Designing an antibody against a Bacteroidota beta-hydroxyacyl-ACP dehydratase

Target dehydratase, whose residues carry no prefix: MLTGDFFNIENLSQDNGSIKADIRLNAGHRIYSGHFPGMPVVPGVCQILIIKEVLCSCESDPALLSEAKVCKFINMMNPSDVSGLTCAITREELPGGGISFSGTLSDTNRTYLKIKGILRKENG

Starting antibody Fv, with heavy (H:) and light (L:) chains each numbered sequentially: VH: EVQLVESGGGLVQPGGSLRLSCAASGFTYRFRLMSWVRQAPGKGLEWVASIYIYKGTTDYADSVKGRFTISADTSKNTAYLQMNSLRAEDTAVYYCARAYSVGAPFVLWGQGTLVTVSS VL: DIQMTQSPSSLSASVGDRVTITCRASQDISDYLAWYQQKPGKAPKLLIYSASRLQSGVPSRFSGSGSGTDFTLTISSLQPEDFATYYCQQTYSFPLTFGQGTKVEIK

Modelled complex:
């Protein structure tokens, strides 16, 4: 369910701690079958998973854990109304070995999610 | 940063076999679609086969179905193309190429390995 | 199978010219269309994806347009390093298919 079924990364670029990923949503995914017909909504937990998957796919150490510190859902995301969904992340290594990040999900018209958090190594 | 390196090309007689490898020299877990694309001398690009890494689903061009097998070893970040019953028409430079997913473009290409099928 | 037809097969142009290459799909592929540049002896390089999105590191003189069946690659002011062969490719469905290529030569 995480990657490849619900959403797909179409392309990704990195530059000095900035990550930008172009996302294609699968609007026909079965997660929407339990929602109100005609007004499907991408669940908030799935939006957070998009951010985490993009960030973790760029890390060289897959043992990192993620922790959301602040999460703000700004607009409802209808998978049929999204035009060019982009995941933008900035990250910075912390002195103690963790990674601080800020992320957004947005399209050409609106922002859906702003998030800040920390990735930490599991055994650290 | 991430580089793909093909190997295993060479000269082989018709009816022979070769196994091509495509190894990544960096961290490539995010590229889930691995493909082989070939180019005959003086000709255009032809898609050959794809594997969606982690699900293992495979697709083949009609010209190679039943003769070629694509596979991957995700622990080694390496994809393979087993080529059997080779024909003169299979002579080409074979590129490996990666995309983030099905439906995405080939963002990463190797430098190619030459396969020559000749008596 | 989805056939991709490029026009022209080749063209001659001068530095500074605006160059337009077209690609037609045999069926609706939405915006699942990529453009590649290939120089002799080298692997293809991605220029445009999703019909109109510019790949990172590609100069802004390259642009793409179209949706459905008709697509265009435009080079707004041709540079010496742009003399190459260009391929379109549909990413919509297997078997994945490329156009036959367009060779851009110096006049």
């Amino acid at each position: 369910m995480l990657t490849g079924d619900f959403f797909n990364i179409e392309n990704l670029s990195q530059d000095n701690g900035s990550i930008k990923a172009d996302i294609r949503l699968n609007a026909g995914h079965r997660i929407y079958s339990g929602h109100f017909p005609g007004m499907p909504v991408v669940p908030g937990v799935c939006q957070i998973l998009i951010i985490k998957e993009v960030l973790c796919s760029c890390e060289s150490d897959p043992a990192l854990l993620s922790e959301a510190k602040v999460c703000k859902f700004i607009n409802m995301m209808n998978p049929s109304d999204v035009s060019g969904l982009t995941c933008a992340i900035t990250r910075e290594e912390l002195p103690g070995g963790g990674i601080s990040f800020s992320g957004t999900l947005s399209d050409t018209n609106r922002t859906y999610l702003k998030i800040k958090g920390i990735l930490r190594k599991e055994n650290g | 940063e991430v580089q793909l390196v093909e190997s295993g090309g060479g000269l082989v007689q018709p009816g022979g076999s070769l196994r091509l490898s495509c190894a990544a020299s960096g961290f490539t877990y995010r590229f889930r679609l691995m493909s082989w694309v070939r180019q005959a001398p003086g000709k255009g690009l032809e898609w050959v086969a794809s594997i969606y890494i982690y699900k293992g689903t495979t697709d083949y061009a009609d010209s190679v179905k039943g003769r070629f097998t694509i596979s991957a070893d995700t622990s080694k970040n390496t994809a393979y193309l087993q080529m059997n019953s080779l024909r003169a028409e299979d002579t080409a430079v074979y590129y490996c190429a990666r995309a983030y997913s099905v439906g995405a473009p080939f963002v990463l290409w190797g430098q190619g390995t030459l396969v020559t099928v000749s008596s | 199978d989805i056939q991709m037809t490029q026009s022209p097969s080749s063209l001659s142009a001068s530095v500074g010219d605006r160059v337009t290459i077209t690609c037609r799909a045999s069926q609706d592929i939405s915006d699942y269309l990529a453009w590649y540049q290939q120089k002799p002896g080298k692997a293809p390089k991605l220029l445009i994806y999703s019909a109109s999105r510019l790949q990172s590191g590609v100069p802004s003189r390259f642009s793409g347009s179209g949706s459905g069946t008709d697509f265009t690659l435009t080079i707004s002011s041709l540079q010496p390093e742009d003399f190459a062969t260009y391929y379109c490719q549909q990413t919509y469905s297997f078997p994945l298919t490329f156009g036959q290529g367009t060779k851009v030569e110096i006049k």

Every structure and binding outcome here comes from prediction, not measurement.

Problem. The starting design is the first baseline. What does H:Y29P + H:Y54T do to it?

Solution. The modelled interface improves, and both mutations enter the baseline. Neither tyrosine holds a lasting contact, nor does H:Thr54. H:Pro29 grazes Gln14 and Ser57, while neighbouring H:Arg30 gains a backbone-to-backbone hydrogen bond with Ser57. Proline may steady the loop, though the mutations are not tested separately.

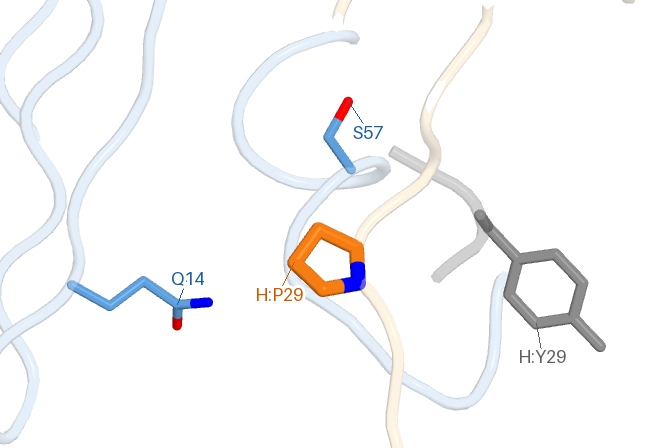
H:Y29P near Gln14 and Ser57, with the old side chain in gray overlaid on the new pose, the new one in orange and target residues in blue. These views use one predicted model apiece and draw its polar contacts as dashes; some don't hold up in repeat predictions, and the text doesn't count them.

Problem. How does H:Y100V + L:S93N fare?

Solution. By the model, binding becomes far less likely. H:Tyr100 lies against Ile9, Glu10, Asn11 and Leu12, whereas L:Ser93 has no regular partner. The variant cannot be placed reliably; valine may be too short to cover that strand.

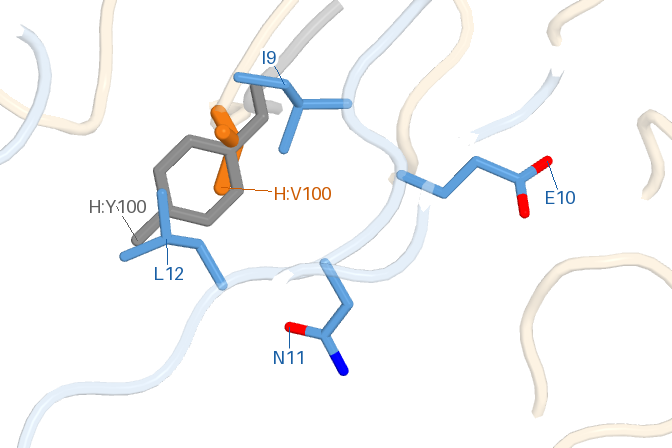
H:Y100V beside Ile9, Glu10, Asn11 and Leu12.

Problem. What follows from H:Y52D + H:G103T?

Solution. The design is more likely to bind, by the model, and becomes the baseline. Where glycine only brushes the target, H:Thr103 meets Leu2 and hydrogen-bonds to Glu10, fitting threonine's partly nonpolar, partly polar character. H:Asp52 loses the tyrosine's hydrogen bond to Asp5, but H:Arg32 switches its salt bridge from Glu53 to Asp5, and H:Pro29 settles against Leu12. Either mutation could be responsible.

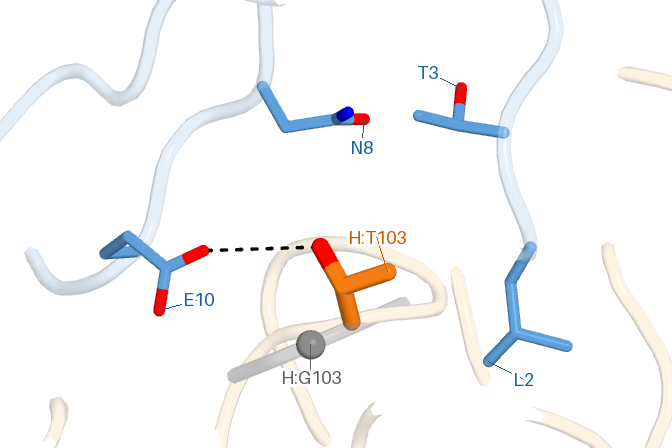
H:G103T with Leu2, Thr3, Asn8 and Glu10.

Problem. Does H:T28S + H:V102T + H:T103R help or hurt?

Solution. The modelled interface deteriorates, so the baseline stands. H:Val102 and H:Thr103 both rest on Leu2, and their more polar replacements do not. The hydrogen bond from H:103 to Glu10 goes, as do the H:Arg32 bridge to Asp5 and L:Tyr32's contact with Met1. H:28 has no steady contact either way.

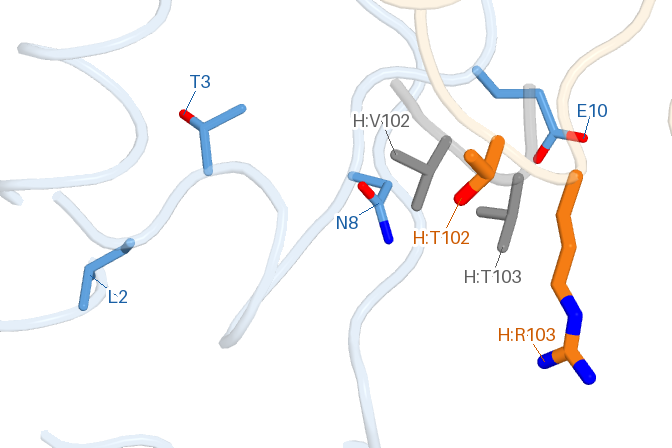
H:V102T + H:T103R with Leu2, Thr3, Asn8 and Glu10.

Problem. What is the effect of H:T103Q + L:S50L?

Solution. The modelled interface deteriorates sharply. H:Gln103 leaves Leu2 and only skims Glu10. L:Leu50 sits against Glu10 but lacks the hydroxyl with which serine bonds to Arg24, probably a poor trade beside charged residues. L:Tyr32 gains a hydrogen bond to Arg24 but loses Met1, and the Asp5 salt bridge breaks again.

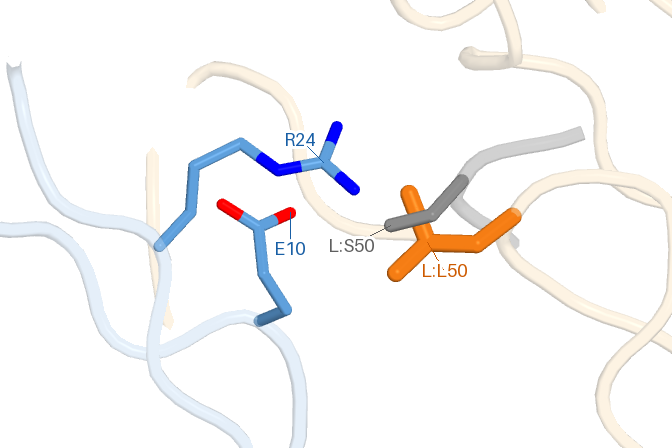
L:S50L beside Glu10 and Arg24.

Problem. How does H:P29N + L:D31Q + L:Y32R compare with the baseline?

Solution. It is far less likely to bind, by the model, and has no dependable pose. In the baseline, H:Pro29 touches Leu12, L:Asp31 pairs with Arg24, and L:Tyr32 lies on Met1 and Arg24. Removing a negative charge and adding a positive one near Arg24 plausibly turns attraction into repulsion.

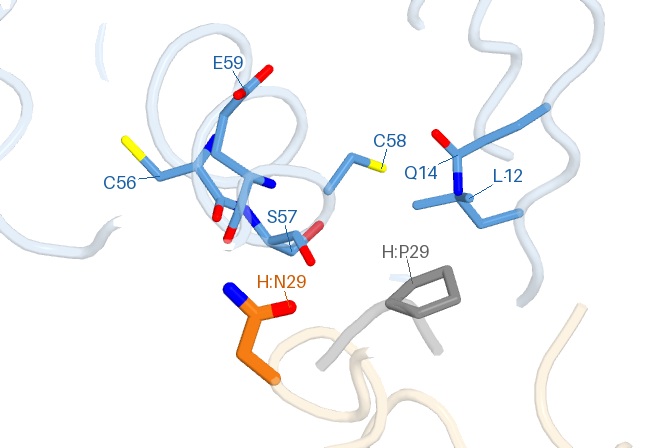
H:P29N overlaid on the baseline pose near Leu12, Gln14 and Cys56 through Glu59.

Problem. What happens with H:R32P + H:T103R?

Solution. The model makes binding less likely. Uncharged H:Pro32 cannot keep the salt bridge to Asp5, and H:Arg103 again exchanges threonine's Leu2 contact and Glu10 hydrogen bond for a glancing touch. Packing of H:Arg30 against Ser57 and L:Tyr32 against Met1 also disappears.

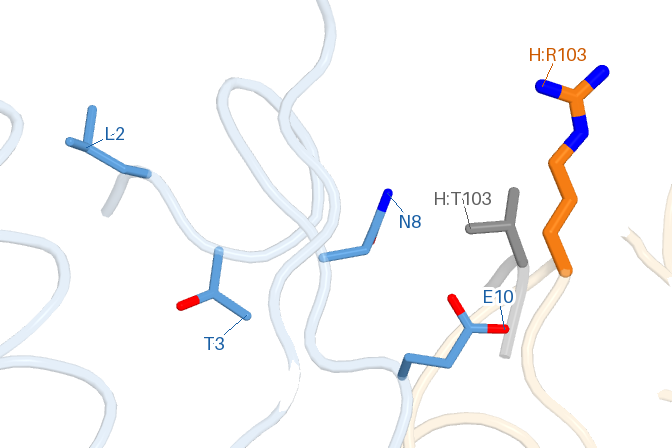
H:T103R with Leu2, Thr3, Asn8 and Glu10.

Problem. Where does H:Y100M + H:S101P lead?

Solution. Predicted binding becomes much less likely, and the placement is uncertain. Methionine replaces the ring covering Ile9, Asn11 and Leu12. H:Ser101 contacts Asn8 and bonds to the Ile9 backbone, a role that proline, with neither a hydroxyl nor a backbone NH, probably cannot fill.

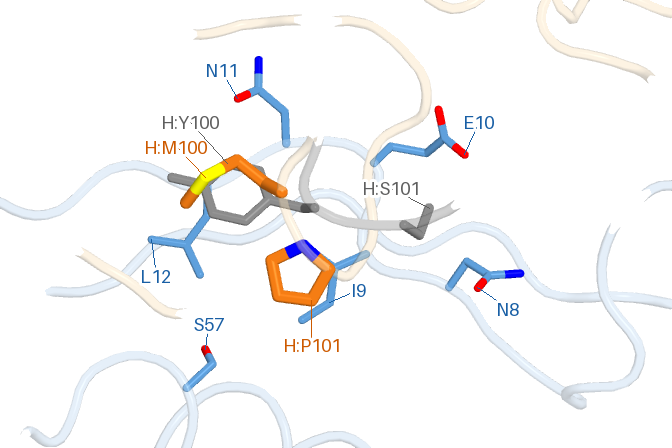
H:Y100M + H:S101P overlaid on the baseline pose near Asn8 through Leu12 and Ser57.

Problem. This round tries L:S50R + L:R53Y + L:F94Y. What results?

Solution. The modelled interface deteriorates severely, leaving no trustworthy pose. Beforehand, L:Ser50 bonds to Arg24, L:Arg53 brushes Asp22 and Gly84, and L:Phe94 rests on Leu2. Arginine at L:50 may crowd and repel Arg24, though the other mutations could contribute.

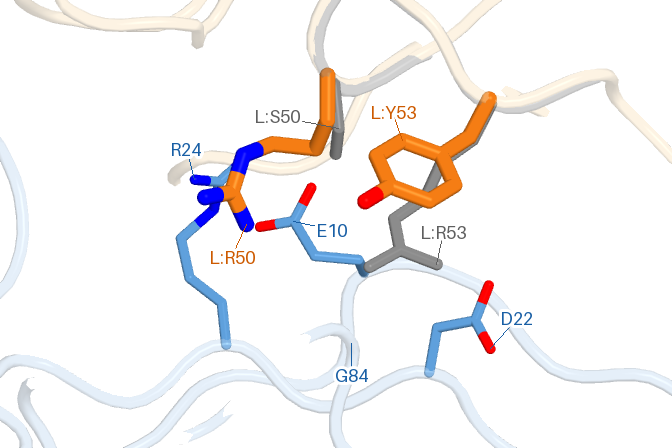
L:S50R + L:R53Y overlaid on the baseline pose near Glu10, Asp22, Arg24 and Gly84.

Problem. What comes of H:Y100D + L:Y49H + L:S50D?

Solution. Binding is far less likely, by the model. The mutations replace the H:Tyr100 ring, the framework tyrosine that contacts Asn11 and bonds to Asp22, and the serine that bonds to Arg24. The new carboxylates might repel Glu10, but no reliable structure is available to check.

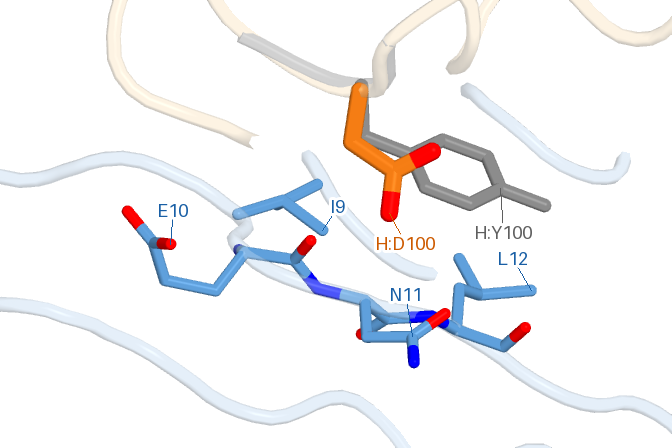
H:Y100D overlaid on the baseline pose beside Ile9 through Leu12.

Problem. How does the design respond to H:R32Y + H:M34E + H:T103G?

Solution. The modelled interface improves, making this the baseline. H:Tyr32 trades the Asp5 salt bridge for packing against Met1 and Thr3, which suits a broad ring. H:Thr54 now meets Met1 and Gly4, and H:Lys55 bonds to the Gly4 backbone. These gains may outweigh the losses: restored H:Gly103 gives up Leu2 and the Glu10 hydrogen bond, L:Tyr32 leaves Met1, and L:Tyr49 stops packing against Asp22. H:34 has no steady contact before or after, so contacts do not explain its part.

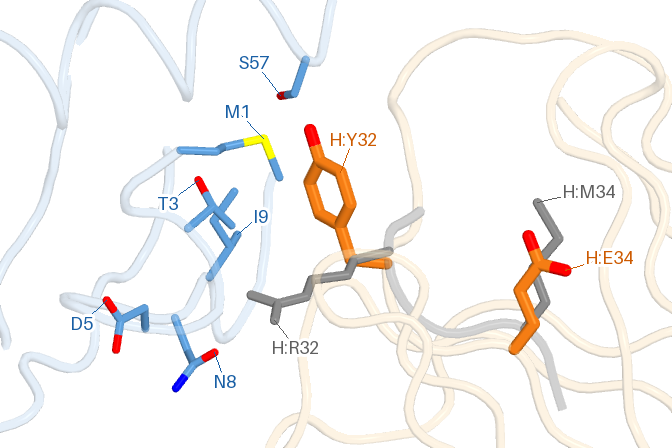
H:R32Y + H:M34E with Met1, Thr3, Asp5, Asn8, Ile9 and Ser57.

Problem. What does H:P29N + H:R30Y + L:S50F change?

Solution. By the model, the variant is much less likely to bind, and its position is unresolved. In the baseline, H:Pro29 rests on Leu12, H:Arg30 bonds to the backbones of Cys56, Ser57 and Glu59, and L:Ser50 bonds to Glu10 and Arg24. Bulky rings probably cannot reproduce these polar networks.

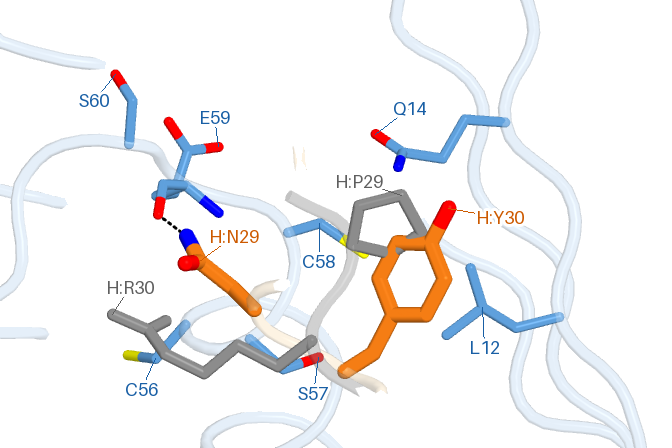
H:P29N + H:R30Y near Leu12, Gln14 and Cys56 through Ser60.

Problem. Is H:K55G + H:Y100S a gain or a loss?

Solution. The modelled interface deteriorates greatly, with no convincing pose. Glycine replaces the lysine that bonds to the Gly4 backbone. Serine keeps a hydroxyl but is presumably too short to reach the Leu12 backbone, as H:Tyr100 does, or to cover the strand.

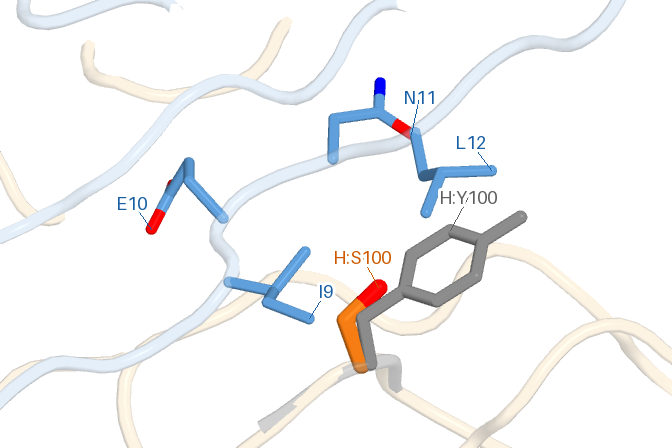
H:Y100S overlaid on the baseline pose beside Ile9 through Leu12.

Problem. How does a round with H:T28V + H:Y32A + H:Y100F turn out?

Solution. The design is less likely to bind, by the model. H:Val28 keeps threonine's contacts with Cys58 and Glu59. H:Phe100 preserves the strand packing but, lacking a hydroxyl, loses the Leu12 hydrogen bond. Small H:Ala32 abandons Met1 and Thr3, while H:Thr54 and H:Arg30 also lose packing. Either tyrosine replacement could explain the decline.

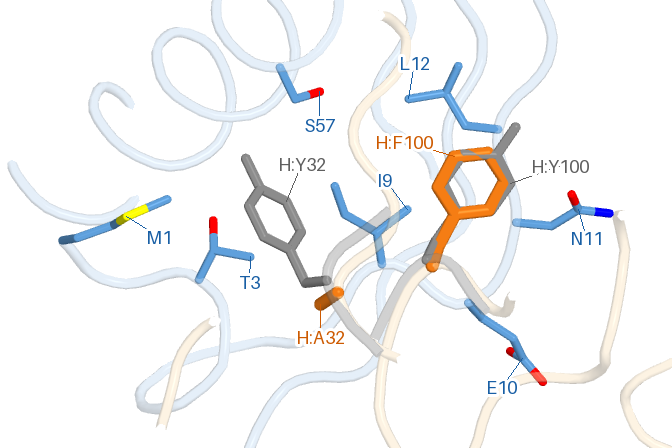
H:Y32A + H:Y100F with Met1, Thr3, Ile9 through Leu12 and Ser57.

Problem. What should be expected of H:R30P + H:G103K?

Solution. A large deterioration of the modelled interface follows. H:Pro30 still touches Ser57 but makes none of arginine's hydrogen bonds, and H:Lys103 merely grazes Glu10, as glycine does. H:Thr54 loses Met1, H:Lys55 loses Gly4, and H:Ser101 loses its backbone pairing with Ile9, suggesting a wider shift.

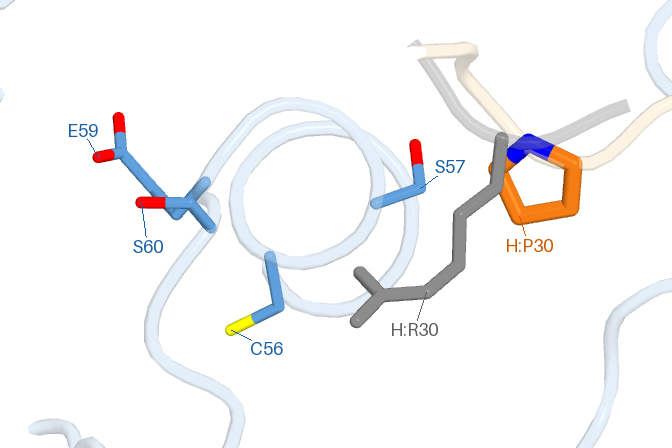
H:R30P beside Cys56, Ser57, Glu59 and Ser60.

Problem. How does H:R30L + H:Y100F + L:Y32R perform?

Solution. The model rates binding far less likely. H:Leu30 retains the Ser57 contacts but not the bonds to Cys56 and Glu59, and H:Phe100 again loses the Leu12 bond. L:Arg32 forms a salt bridge with Glu10 yet lies against positive Arg24, which may offset it. H:Thr54's packing and H:Ser101's backbone pairing also go.

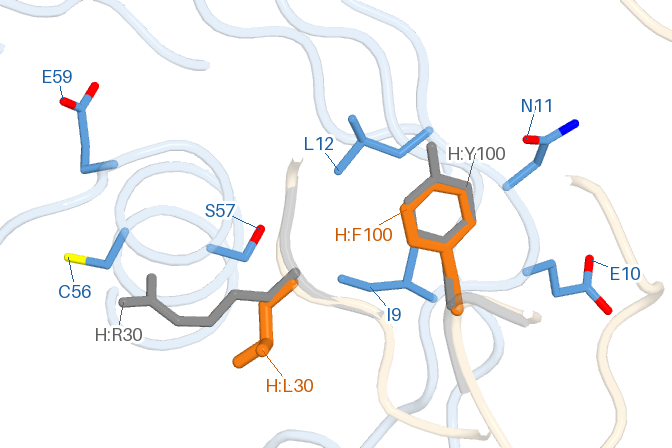
H:R30L + H:Y100F with Ile9 through Leu12, Cys56, Ser57 and Glu59.

Problem. What does L:Y49W + L:R53G bring?

Solution. The modelled interface deteriorates steeply. L:Trp49 lies against Glu10, Asn11 and Asp22 but loses tyrosine's hydrogen bond to Asp22, while L:Gly53 gives up the salt bridge to the same residue. Covering a carboxylate while removing its polar partners is probably costly.

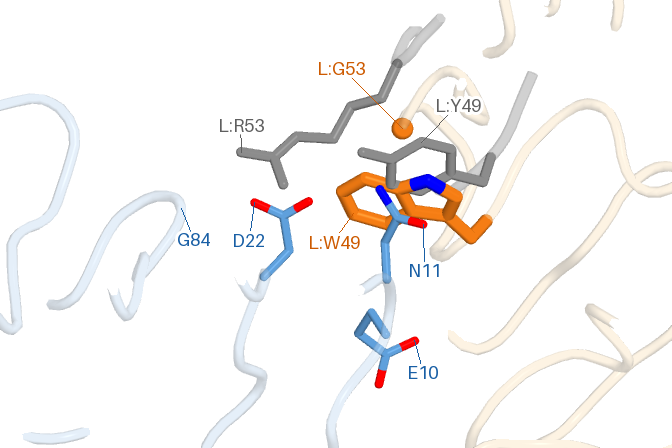
L:Y49W + L:R53G with Glu10, Asn11, Asp22 and Gly84.

The best design carries H:Y29P + H:R32Y + H:M34E + H:Y52D + H:Y54T, with H:103 back at glycine. By the model, it is far more likely to bind than the starting design, and its interface is confidently predicted.

Final sequence: VH: EVQLVESGGGLVQPGGSLRLSCAASGFTPRFYLESWVRQAPGKGLEWVASIDITKGTTDYADSVKGRFTISADTSKNTAYLQMNSLRAEDTAVYYCARAYSVGAPFVLWGQGTLVTVSS VL: DIQMTQSPSSLSASVGDRVTITCRASQDISDYLAWYQQKPGKAPKLLIYSASRLQSGVPSRFSGSGSGTDFTLTISSLQPEDFATYYCQQTYSFPLTFGQGTKVEIK

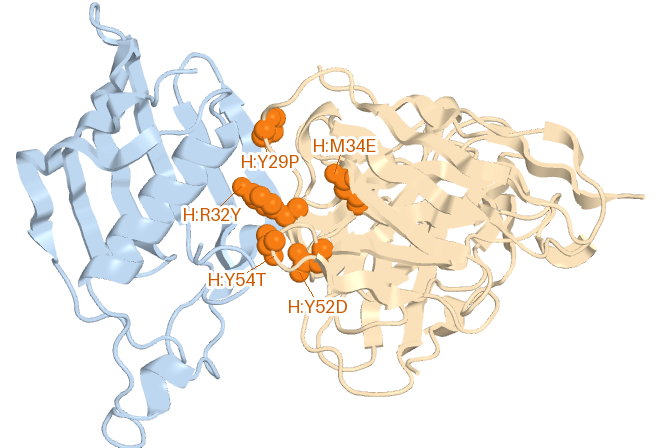
The final complex, with the target in pale blue, the binder in pale orange and side chains that differ from the start as orange spheres.

Because every round combines mutations, preferences at single positions are inferences. Along the target strand from Asn8 to Leu12, the predictions favor H:Tyr100, offering both a ring and a hydroxyl, beside H:Ser101 with its backbone free to pair. They favor H:Pro29 against Leu12 and a long hydrogen-bond donor, H:Arg30, at the backbone around Cys56 to Glu59. At the target's N-terminus, they favor aromatic H:Tyr32, supported by H:Thr54 and H:Lys55.

Around Glu10, Asp22 and Arg24, the predictions favor complementary polar groups: acidic L:Asp31 and the L:Tyr32 ring at Arg24, a small hydroxyl at L:50, and L:Tyr49 with basic L:Arg53 at Asp22. They argue against replacing H:Tyr100 or H:Arg30, putting long side chains at H:103, enlarging L:Ser50, adding positive charge beside Arg24, or leaving Asp22 without polar partners.